# An antibody Fv against a Hymenobacter DUF4189 domain

This site asks a binder to handle mixed chemistry. A helix and neighbouring strands expose tyrosines, a methionine and a few charges, while the adjoining loops offer small polar side chains and backbone. A binder has to cover the greasy parts without burying polar groups unpartnered. The target is a DUF4189 domain-containing protein from Hymenobacter, possibly just one domain of it.

Target: MKAFLFLAAFILFPLAKSNAQTAAYLCSQTGAYGYCYGNSNVNGCAYNMCVKYGGTSPYSVFSTSSKGYGALVVGTGSNGVRVIGASGGYSSGADAVNRAKNECISRGGQNIYVADTWNDQN

Starting Fv: VH: QVQLVQSGAEVKKPGASVKVSCKASGFTLAFSLIHWVRQAPGQRLEWMGWINPYNGETIYDAKFQGRVTITRDTSASTAYMELSSLRSEDTAVYYCAREMPGIAGSGVWGQGTLVTVSS VL: DIVMTQSPDSLAVSLGERATINCKSSQSLYLSNYGQNFLAWYQQKPGQPPKLLIYWASNRFSGVPDRFSGSGSGTDFTLTISSLQAEDVAVYYCKQDTDTSTFGGGTKVEIK

Predicted structure:
């Protein structure tokens, strides 16, 4: 009898994603953040790290395809909400830190501190 | 400065319980895992469990399941580890450690708390 | 339960020479939803808490000298000290963090 199978030929075009070398995610609602560098899925990694530490709705704050020095800076906005600044692909750690600080400040971060630095050469 | 400061050394008799505190300063206790690790004299590091201070979720190593209880008080920025039914082989230095946000590694360690179990 | 096996138990290396420490896990430490190996390396000196050296198998933690490097994937991992210094005398531990955590047995590194 009449079972009509619809063969749905889904042609899935992969989204054209840049091959990010570093990514950072923040959940503004909880203050959790995550970052990853030096692997084939840094966006997924950073998102899932944010979730692991309490992120309910992570969003991308930073991504770069460049290898090099990077930094993550944490601050507090005027309403008490966490703010982060991130950098990557720099030729020096000091420049990476300065850029991450400036990014955090530009997003309204106060009482900032450097949470991590790295050198992504992979 | 980011640090974890633990309660002082304790001497206990077999059968007692011990509760070690681990106070965070310079960071928000939530949004990182707090691990508890011990080391008996001359022995390897031994993982006991972790707590997610955001929601209070815990996982314990099977060896300590039923004897260890890890808790937190977010208002005091403090995590606790309680070990019950103490035996002489529980004599060790007990550490707390913060799993760093955004990495799978413990970058901040408490100074350690010596617990001595003797008659 | 994931078993972590380190080798050797102890290692004597001349100053300036290369030290190599191996760590094997009973299960893969690669978690595909992270794209990472949940393997870390720690250094511990007498009377001190451990210090993080390497996370994600190969990523050097902030402030760790360039002579320390980690490699490997899945079940086989290596810590390398490219040019041993006097201050590197310590016990080194690998640790898995997939869900529970497990330390390896440790490797004592000494000057030959």
């Amino acid at each position: 009898m009449k079972a009509f199978l619809f063969l749905a030929a889904f042609i899935l075009f992969p989204l054209a994603k840049s091959n990010a070398q570093t990514a950072a995610y923040l959940c503004s609602q909880t203050g959790a953040y995550g970052y990853c560098y030096g692997n084939s899925n840094v966006n997924g990694c950073a998102y899932n790290m944010c979730v692991k530490y309490g992120g309910t709705s992570p969003y991308s704050v930073f991504s770069t395809s460049s290898k090099g020095y990077g930094a993550l800076v944490v601050g507090t906005g005027s309403n008490g909400v966490r703010v982060i600044g991130a950098s990557g692909g720099y030729s020096s750690g000091a420049d990476a830190v300065n850029r991450a600080k400036n990014e955090c400040i530009s997003r309204g971060g106060q009482n900032i501190y450097v949470a991590d630095t790295w050198n992504d050469q992979n | 400065q980011v640090q974890l400061v633990q309660s002082g050394a304790e001497v206990k008799k077999p059968g007692a319980s011990v509760k070690v505190s681990c106070k965070a300063s310079g960071f928000t206790l939530a949004f990182s895992l707090i691990h508890w690790v011990r080391q008996a004299p001359g022995q390897r590091l031994e993982w006991m469990g972790w707590i997610n201070p955001y929601n209070g979720e815990t996982i314990y190593d099977a060896k300590f399941q039923g004897r260890v209880t890890i808790t937190r008080d977010t208002s005091a920025s403090t995590a606790y580890m309680e070990l019950s039914s103490l035996r002489s082989e529980d004599t060790a230095v007990y550490y707390c450690a913060r799993e760093m946000p955004g990495i799978a590694g413990s970058g901040v360690w408490g100074q350690g708390t010596l617990v001595t179990v003797s008659s | 339960d994931i078993v972590m096996t380190q080798s050797p138990d102890s290692l004597a290396v001349s100053l300036g020479e290369r030290a190599t420490i191996n760590c094997k896990s009973s299960q893969s430490l690669y978690l595909s939803n992270y794209g990472q190996n949940f393997l870390a390396w720690y250094q511990q000196k007498p009377g001190q808490p451990p210090k993080l050296l390497i996370y994600w198998a190969s990523n050097r933690f902030s402030g760790v000298p360039d002579r320390f490097s980690g490699s490997g994937s899945g079940t086989d991992f290596t810590l390398t000290i490219s040019s041993l210094q006097a201050e590197d005398v310590a016990v080194y531990y690998c640790k898995q963090d997939t869900d529970t955590s497990t330390f390896g047995g440790g490797t004592k590194v000494e000057i030959k």

All structures and binding outcomes here are computed predictions, with no assay behind them. H: and L: mark the antibody's heavy and light chains, numbered sequentially rather than by an antibody scheme; residues without a prefix belong to the target.

At the start, H:E99 forms a salt bridge with K52 and a hydrogen bond with Y53, while L:Y34 lies against N48 and M49 of the same helix. Each mutant is made from, and compared with, the working design, the best one so far.

## The strand at Y37 and the helix face

With L:N59R, in CDR-L2, predicted binding comes out much stronger than for the starting design. The asparagine only grazes Y37, whereas arginine lies along it and hydrogen bonds to its backbone and to N39. Length and a donor-rich tip probably let it span the gap. Elsewhere, L:Y55 loses its packing with Y37, but H:L33 and H:N52 engage K52, and L:Y30 bonds to S40. This becomes the working design.

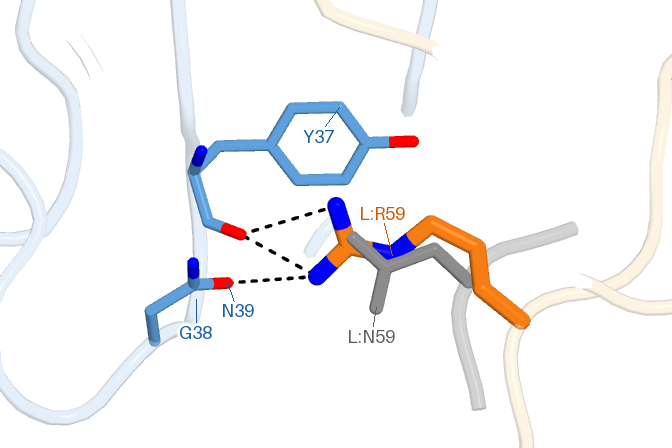
L:N59R beside Y37, G38 and N39, with the old side chain in gray, the new one in orange and target residues in blue. Throughout, dashed lines are the polar contacts of just the one model drawn; the description keeps to bonds found in a majority of the models.

For L:Y34G, in CDR-L1, modelled association is strongly disfavored relative to the working design. The tyrosine covers C45, M49 and N48, and its backbone bonds to N39. The glycine mutant cannot be placed reliably, so I can only infer that losing the ring removes an anchor on the helix.

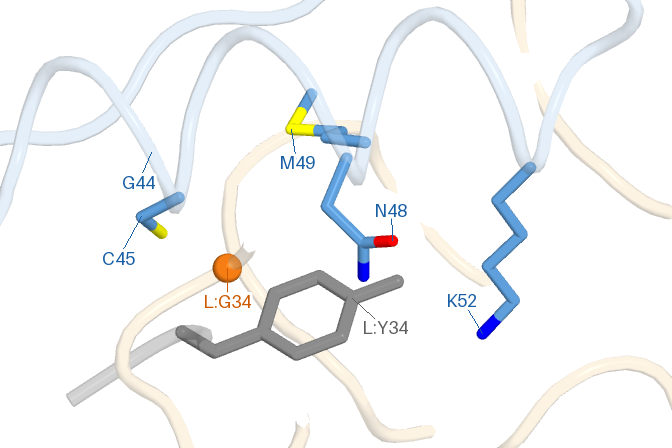
L:Y34G near G44, C45, N48, M49 and K52.

## The T30 corner and CDR-L1

H:F31Y, in CDR-H1, produces looser predicted binding than the working design. Both rings sit against T30, G31, A32 and R82. The added hydroxyl finds the T30 backbone, but H:T28 loses its hydrogen bond to R82. That exchange may not repay the cost of taking a hydroxyl out of water, and phenylalanine stays.

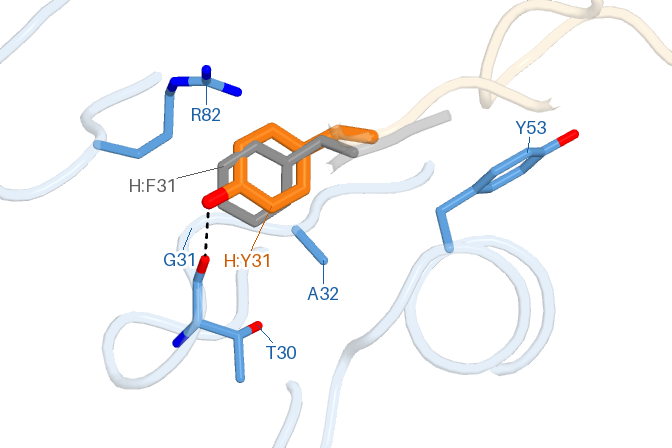
H:F31Y among T30, G31, A32, Y53 and R82.

L:G35T brings a steep decline in computed affinity. The glycine in CDR-L1 just brushes the loop from N39 to N41. Threonine adds a hydrogen bond to N39, and L:R59 gains one to the G38 backbone, but the bonds from L:Y30 to S40, L:S32 to N41 and L:N33 to C45 disappear. A branched side chain probably disturbs a loop shape that glycine allows.

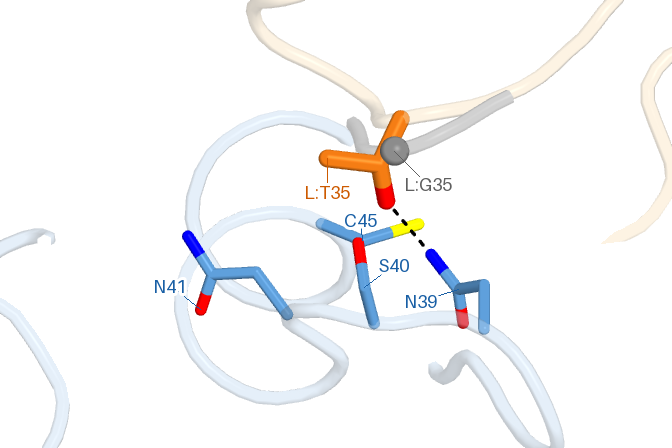
L:G35T next to N39, S40, N41 and C45.

In the L:Y34H mutant, predicted recognition of the target is far poorer than in the working design. Histidine keeps the backbone bond to N39 and still meets C45, N48 and M49; only the distant bond from H:T28 to R82 goes. The contacts do not explain so large a drop, though a smaller, more polar ring may cover the helix less well.

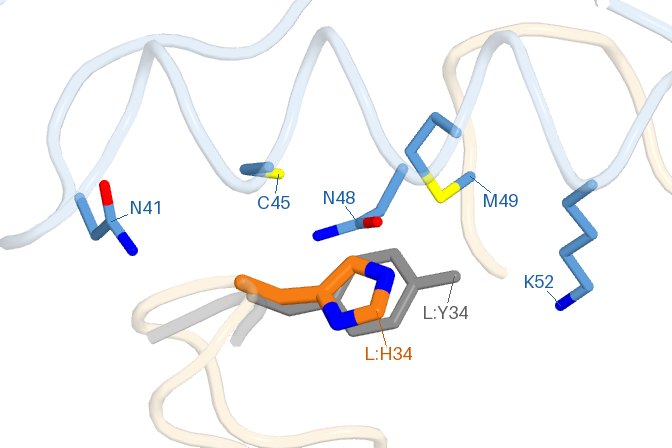
L:Y34H with N41, C45, N48, M49 and K52.

The modelling suggests that L:Y34K greatly loosens binding. No trustworthy placement emerges, so there are no new contacts to read. A flexible, charged chain seems a poor substitute for a ring over C45 and M49. Taken with glycine and histidine, this suggests a need for tyrosine's broad aromatic face, which the working design keeps.

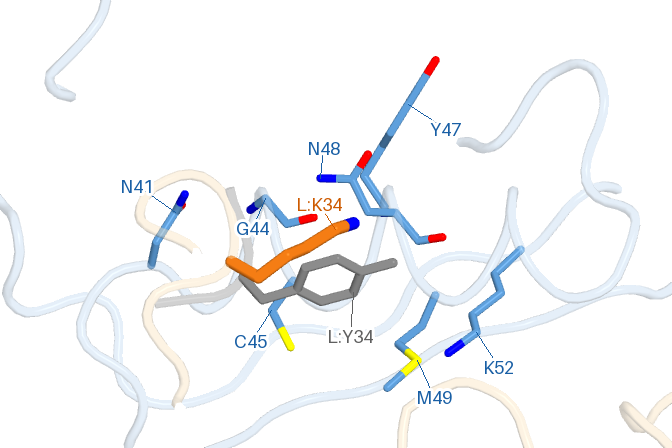
L:Y34K laid onto the earlier design's pose, near C45, N48, M49 and K52.

## CDR-H1, CDR-H3 and the N39 loop

With H:L33T, in CDR-H1, binding is predicted to be much weaker. Leucine rests against K52 and Y53 at the end of the helix, while the shorter, more polar threonine hardly reaches Y53. The binder shifts, picking up contacts with Y113, R82 and G31 but losing others, including the bond from H:N52 to the K52 backbone. Leucine's nonpolar reach probably helps seat the heavy chain.

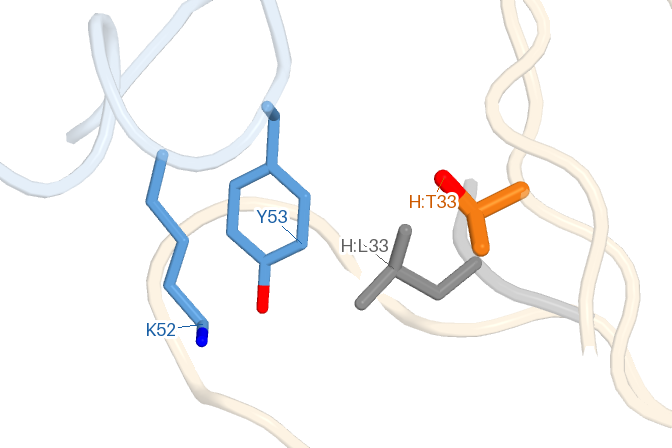
H:L33T beside K52 and Y53.

For H:G102V, in CDR-H3, computed association is heavily disfavored. Glycine makes only glancing contact with Y35 and M49, and valine does settle against Y35. That apparent gain leaves the result unexplained, although a beta-branched residue may strain the loop.

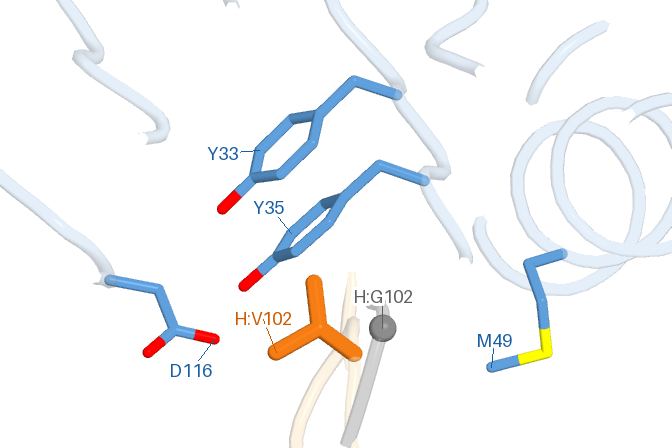
H:G102V near Y33, Y35, M49 and D116.

L:Q36K, in CDR-L1, yields far looser predicted binding. Glutamine lies against N39 and hydrogen bonds to it, whereas the lysine mutant has no dependable modelled arrangement. An amide can both donate and accept hydrogen bonds, so it plausibly suits this neutral loop better than a charged amine does.

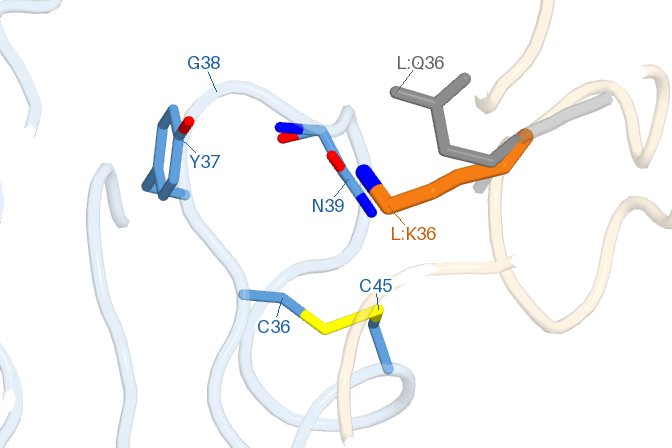
L:Q36K laid onto the earlier design's pose, by Y37, G38, N39 and C45.

H:I103F, in CDR-H3, sends the expected affinity well below that of the working design. Isoleucine skims Y35 and D116, and phenylalanine likewise only skims M49, Y53 and D116. L:N33 loses its backbone bond with C45, and L:R59 trades N39 for the G38 backbone. The extra bulk seems to unsettle the light chain without finding a pocket. The working design still carries only L:N59R.

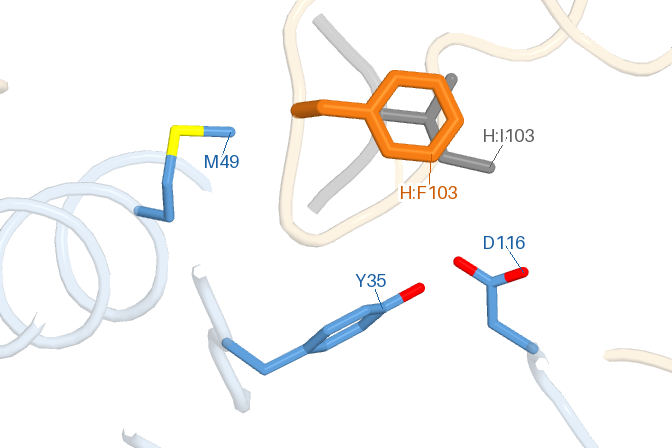
H:I103F near Y35, M49 and D116.

## The end of the helix and CDR-L2

In the H:Y54L mutant, predicted recognition improves over the working design. This CDR-H2 position meets T30 and G54 with either side chain, and H:F31 loses its packing with A32, so the contacts offer no clear reason. Perhaps a compact aliphatic group fits these small loop residues more easily than a phenol. The edit is carried forward.

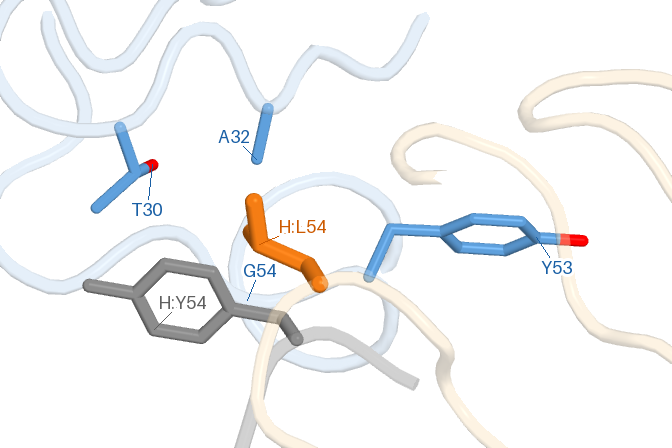
H:Y54L with T30, A32, Y53 and G54.

The model suggests that H:N52Q, also in CDR-H2, leaves binding essentially unchanged. Both amides bond to the Y53 backbone, and the longer glutamine also leans on that residue. The shared hydrogen bond appears to matter more than the length, and asparagine is retained.

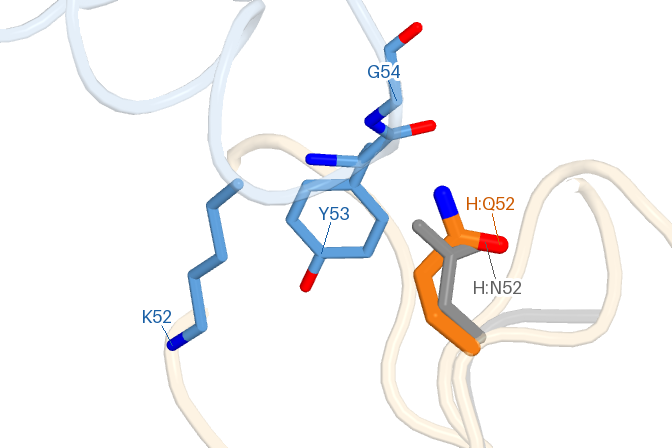
H:N52Q beside K52, Y53 and G54.

With L:R59G, computed binding comes out far weaker. Arginine's packing and backbone bond at Y37 give way to a faint contact with N122. H:L33 also lets go of K52, L:Y30 of S40 and L:S32 of N41. As with the original asparagine, a residue too short to grip Y37 seems to leave the wider interface less well seated.

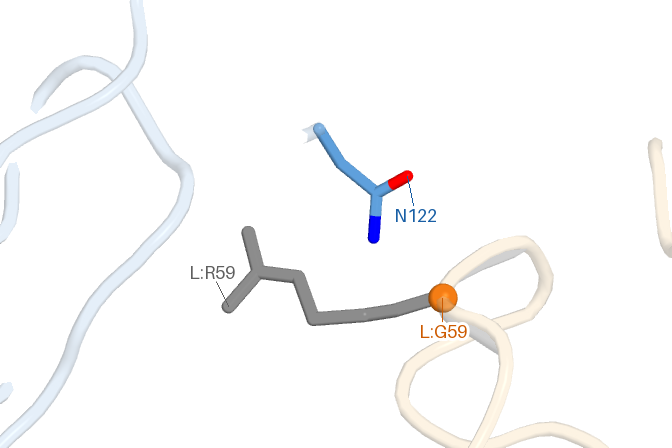
L:R59G near N122, with the old binder laid onto the new pose.

For H:L33Y, predicted association is sharply disfavored. Tyrosine keeps leucine's contacts with K52 and Y53 and adds a bond to the K52 backbone, while the light chain gains contacts at Y37 and G38. However, the H:E99 salt bridge to K52 is lost, along with the bonds from the H:M100 backbone to Y53 and from L:Y30 to S40. The ring probably crowds its neighbours, just as threonine seems too small, so leucine stays.

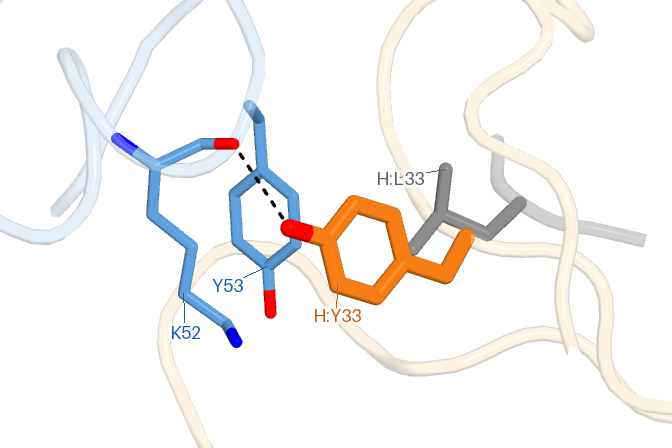
H:L33Y against K52 and Y53.

## The strands at Y35 and A115

H:M100R, in CDR-H3, produces tighter predicted binding than the working design. Methionine lies against Y35, whereas arginine hydrogen bonds to it and to the A115 backbone, keeping its own backbone bond to Y53. H:P101 gains packing with M49 as L:W56 loses it with C36. A long side chain with a polar tip appears to make better use of these strands, and the edit is kept.

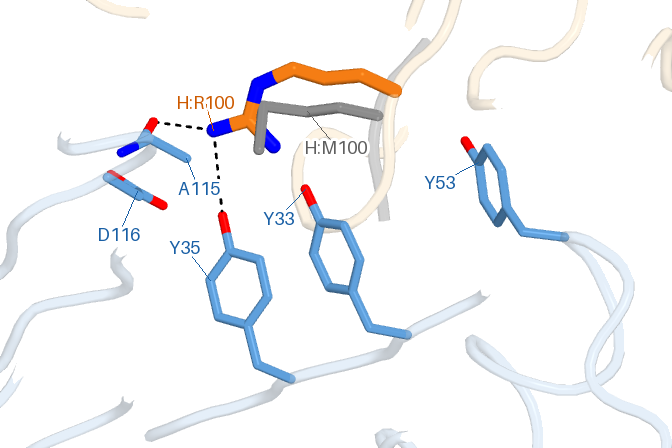
H:M100R among Y33, Y35, Y53, A115 and D116.

## What the target wants

The best design overall combines L:N59R, H:Y54L and H:M100R. It is predicted to bind much better than the start, and its interface is modelled with confidence.

Final Fv: VH: QVQLVQSGAEVKKPGASVKVSCKASGFTLAFSLIHWVRQAPGQRLEWMGWINPLNGETIYDAKFQGRVTITRDTSASTAYMELSSLRSEDTAVYYCARERPGIAGSGVWGQGTLVTVSS VL: DIVMTQSPDSLAVSLGERATINCKSSQSLYLSNYGQNFLAWYQQKPGQPPKLLIYWASRRFSGVPDRFSGSGSGTDFTLTISSLQAEDVAVYYCKQDTDTSTFGGGTKVEIK

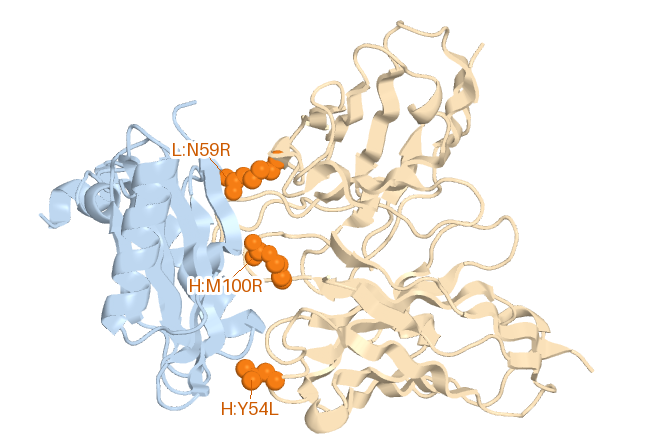
The whole final complex, with the target in pale blue, the binder in pale orange and side chains that differ from the start as orange spheres.

The predictions favor nonpolar cover for the helix: tyrosine at L:34 over C45, N48 and M49, and a medium-sized leucine at H:33 against K52 and Y53, with room left for the H:E99 salt bridge. On the strands they favor long hydrogen-bond donors, with arginine at L:59 reaching the Y37 backbone and at H:100 reaching Y35 and A115. Neutral amides suit L:36 beside N39 and H:52 at the end of the helix. Near T30 and G54, phenylalanine at H:31 and leucine at H:54 are each preferred to tyrosine.

They disfavor added bulk at L:G35, H:G102 and H:I103, lysine at L:34 or L:36, short residues at L:59, and a smaller ring or no side chain at L:34. Above all, they warn against gaining a local hydrogen bond at the expense of those that hold CDR-L1 and CDR-H3 to the target.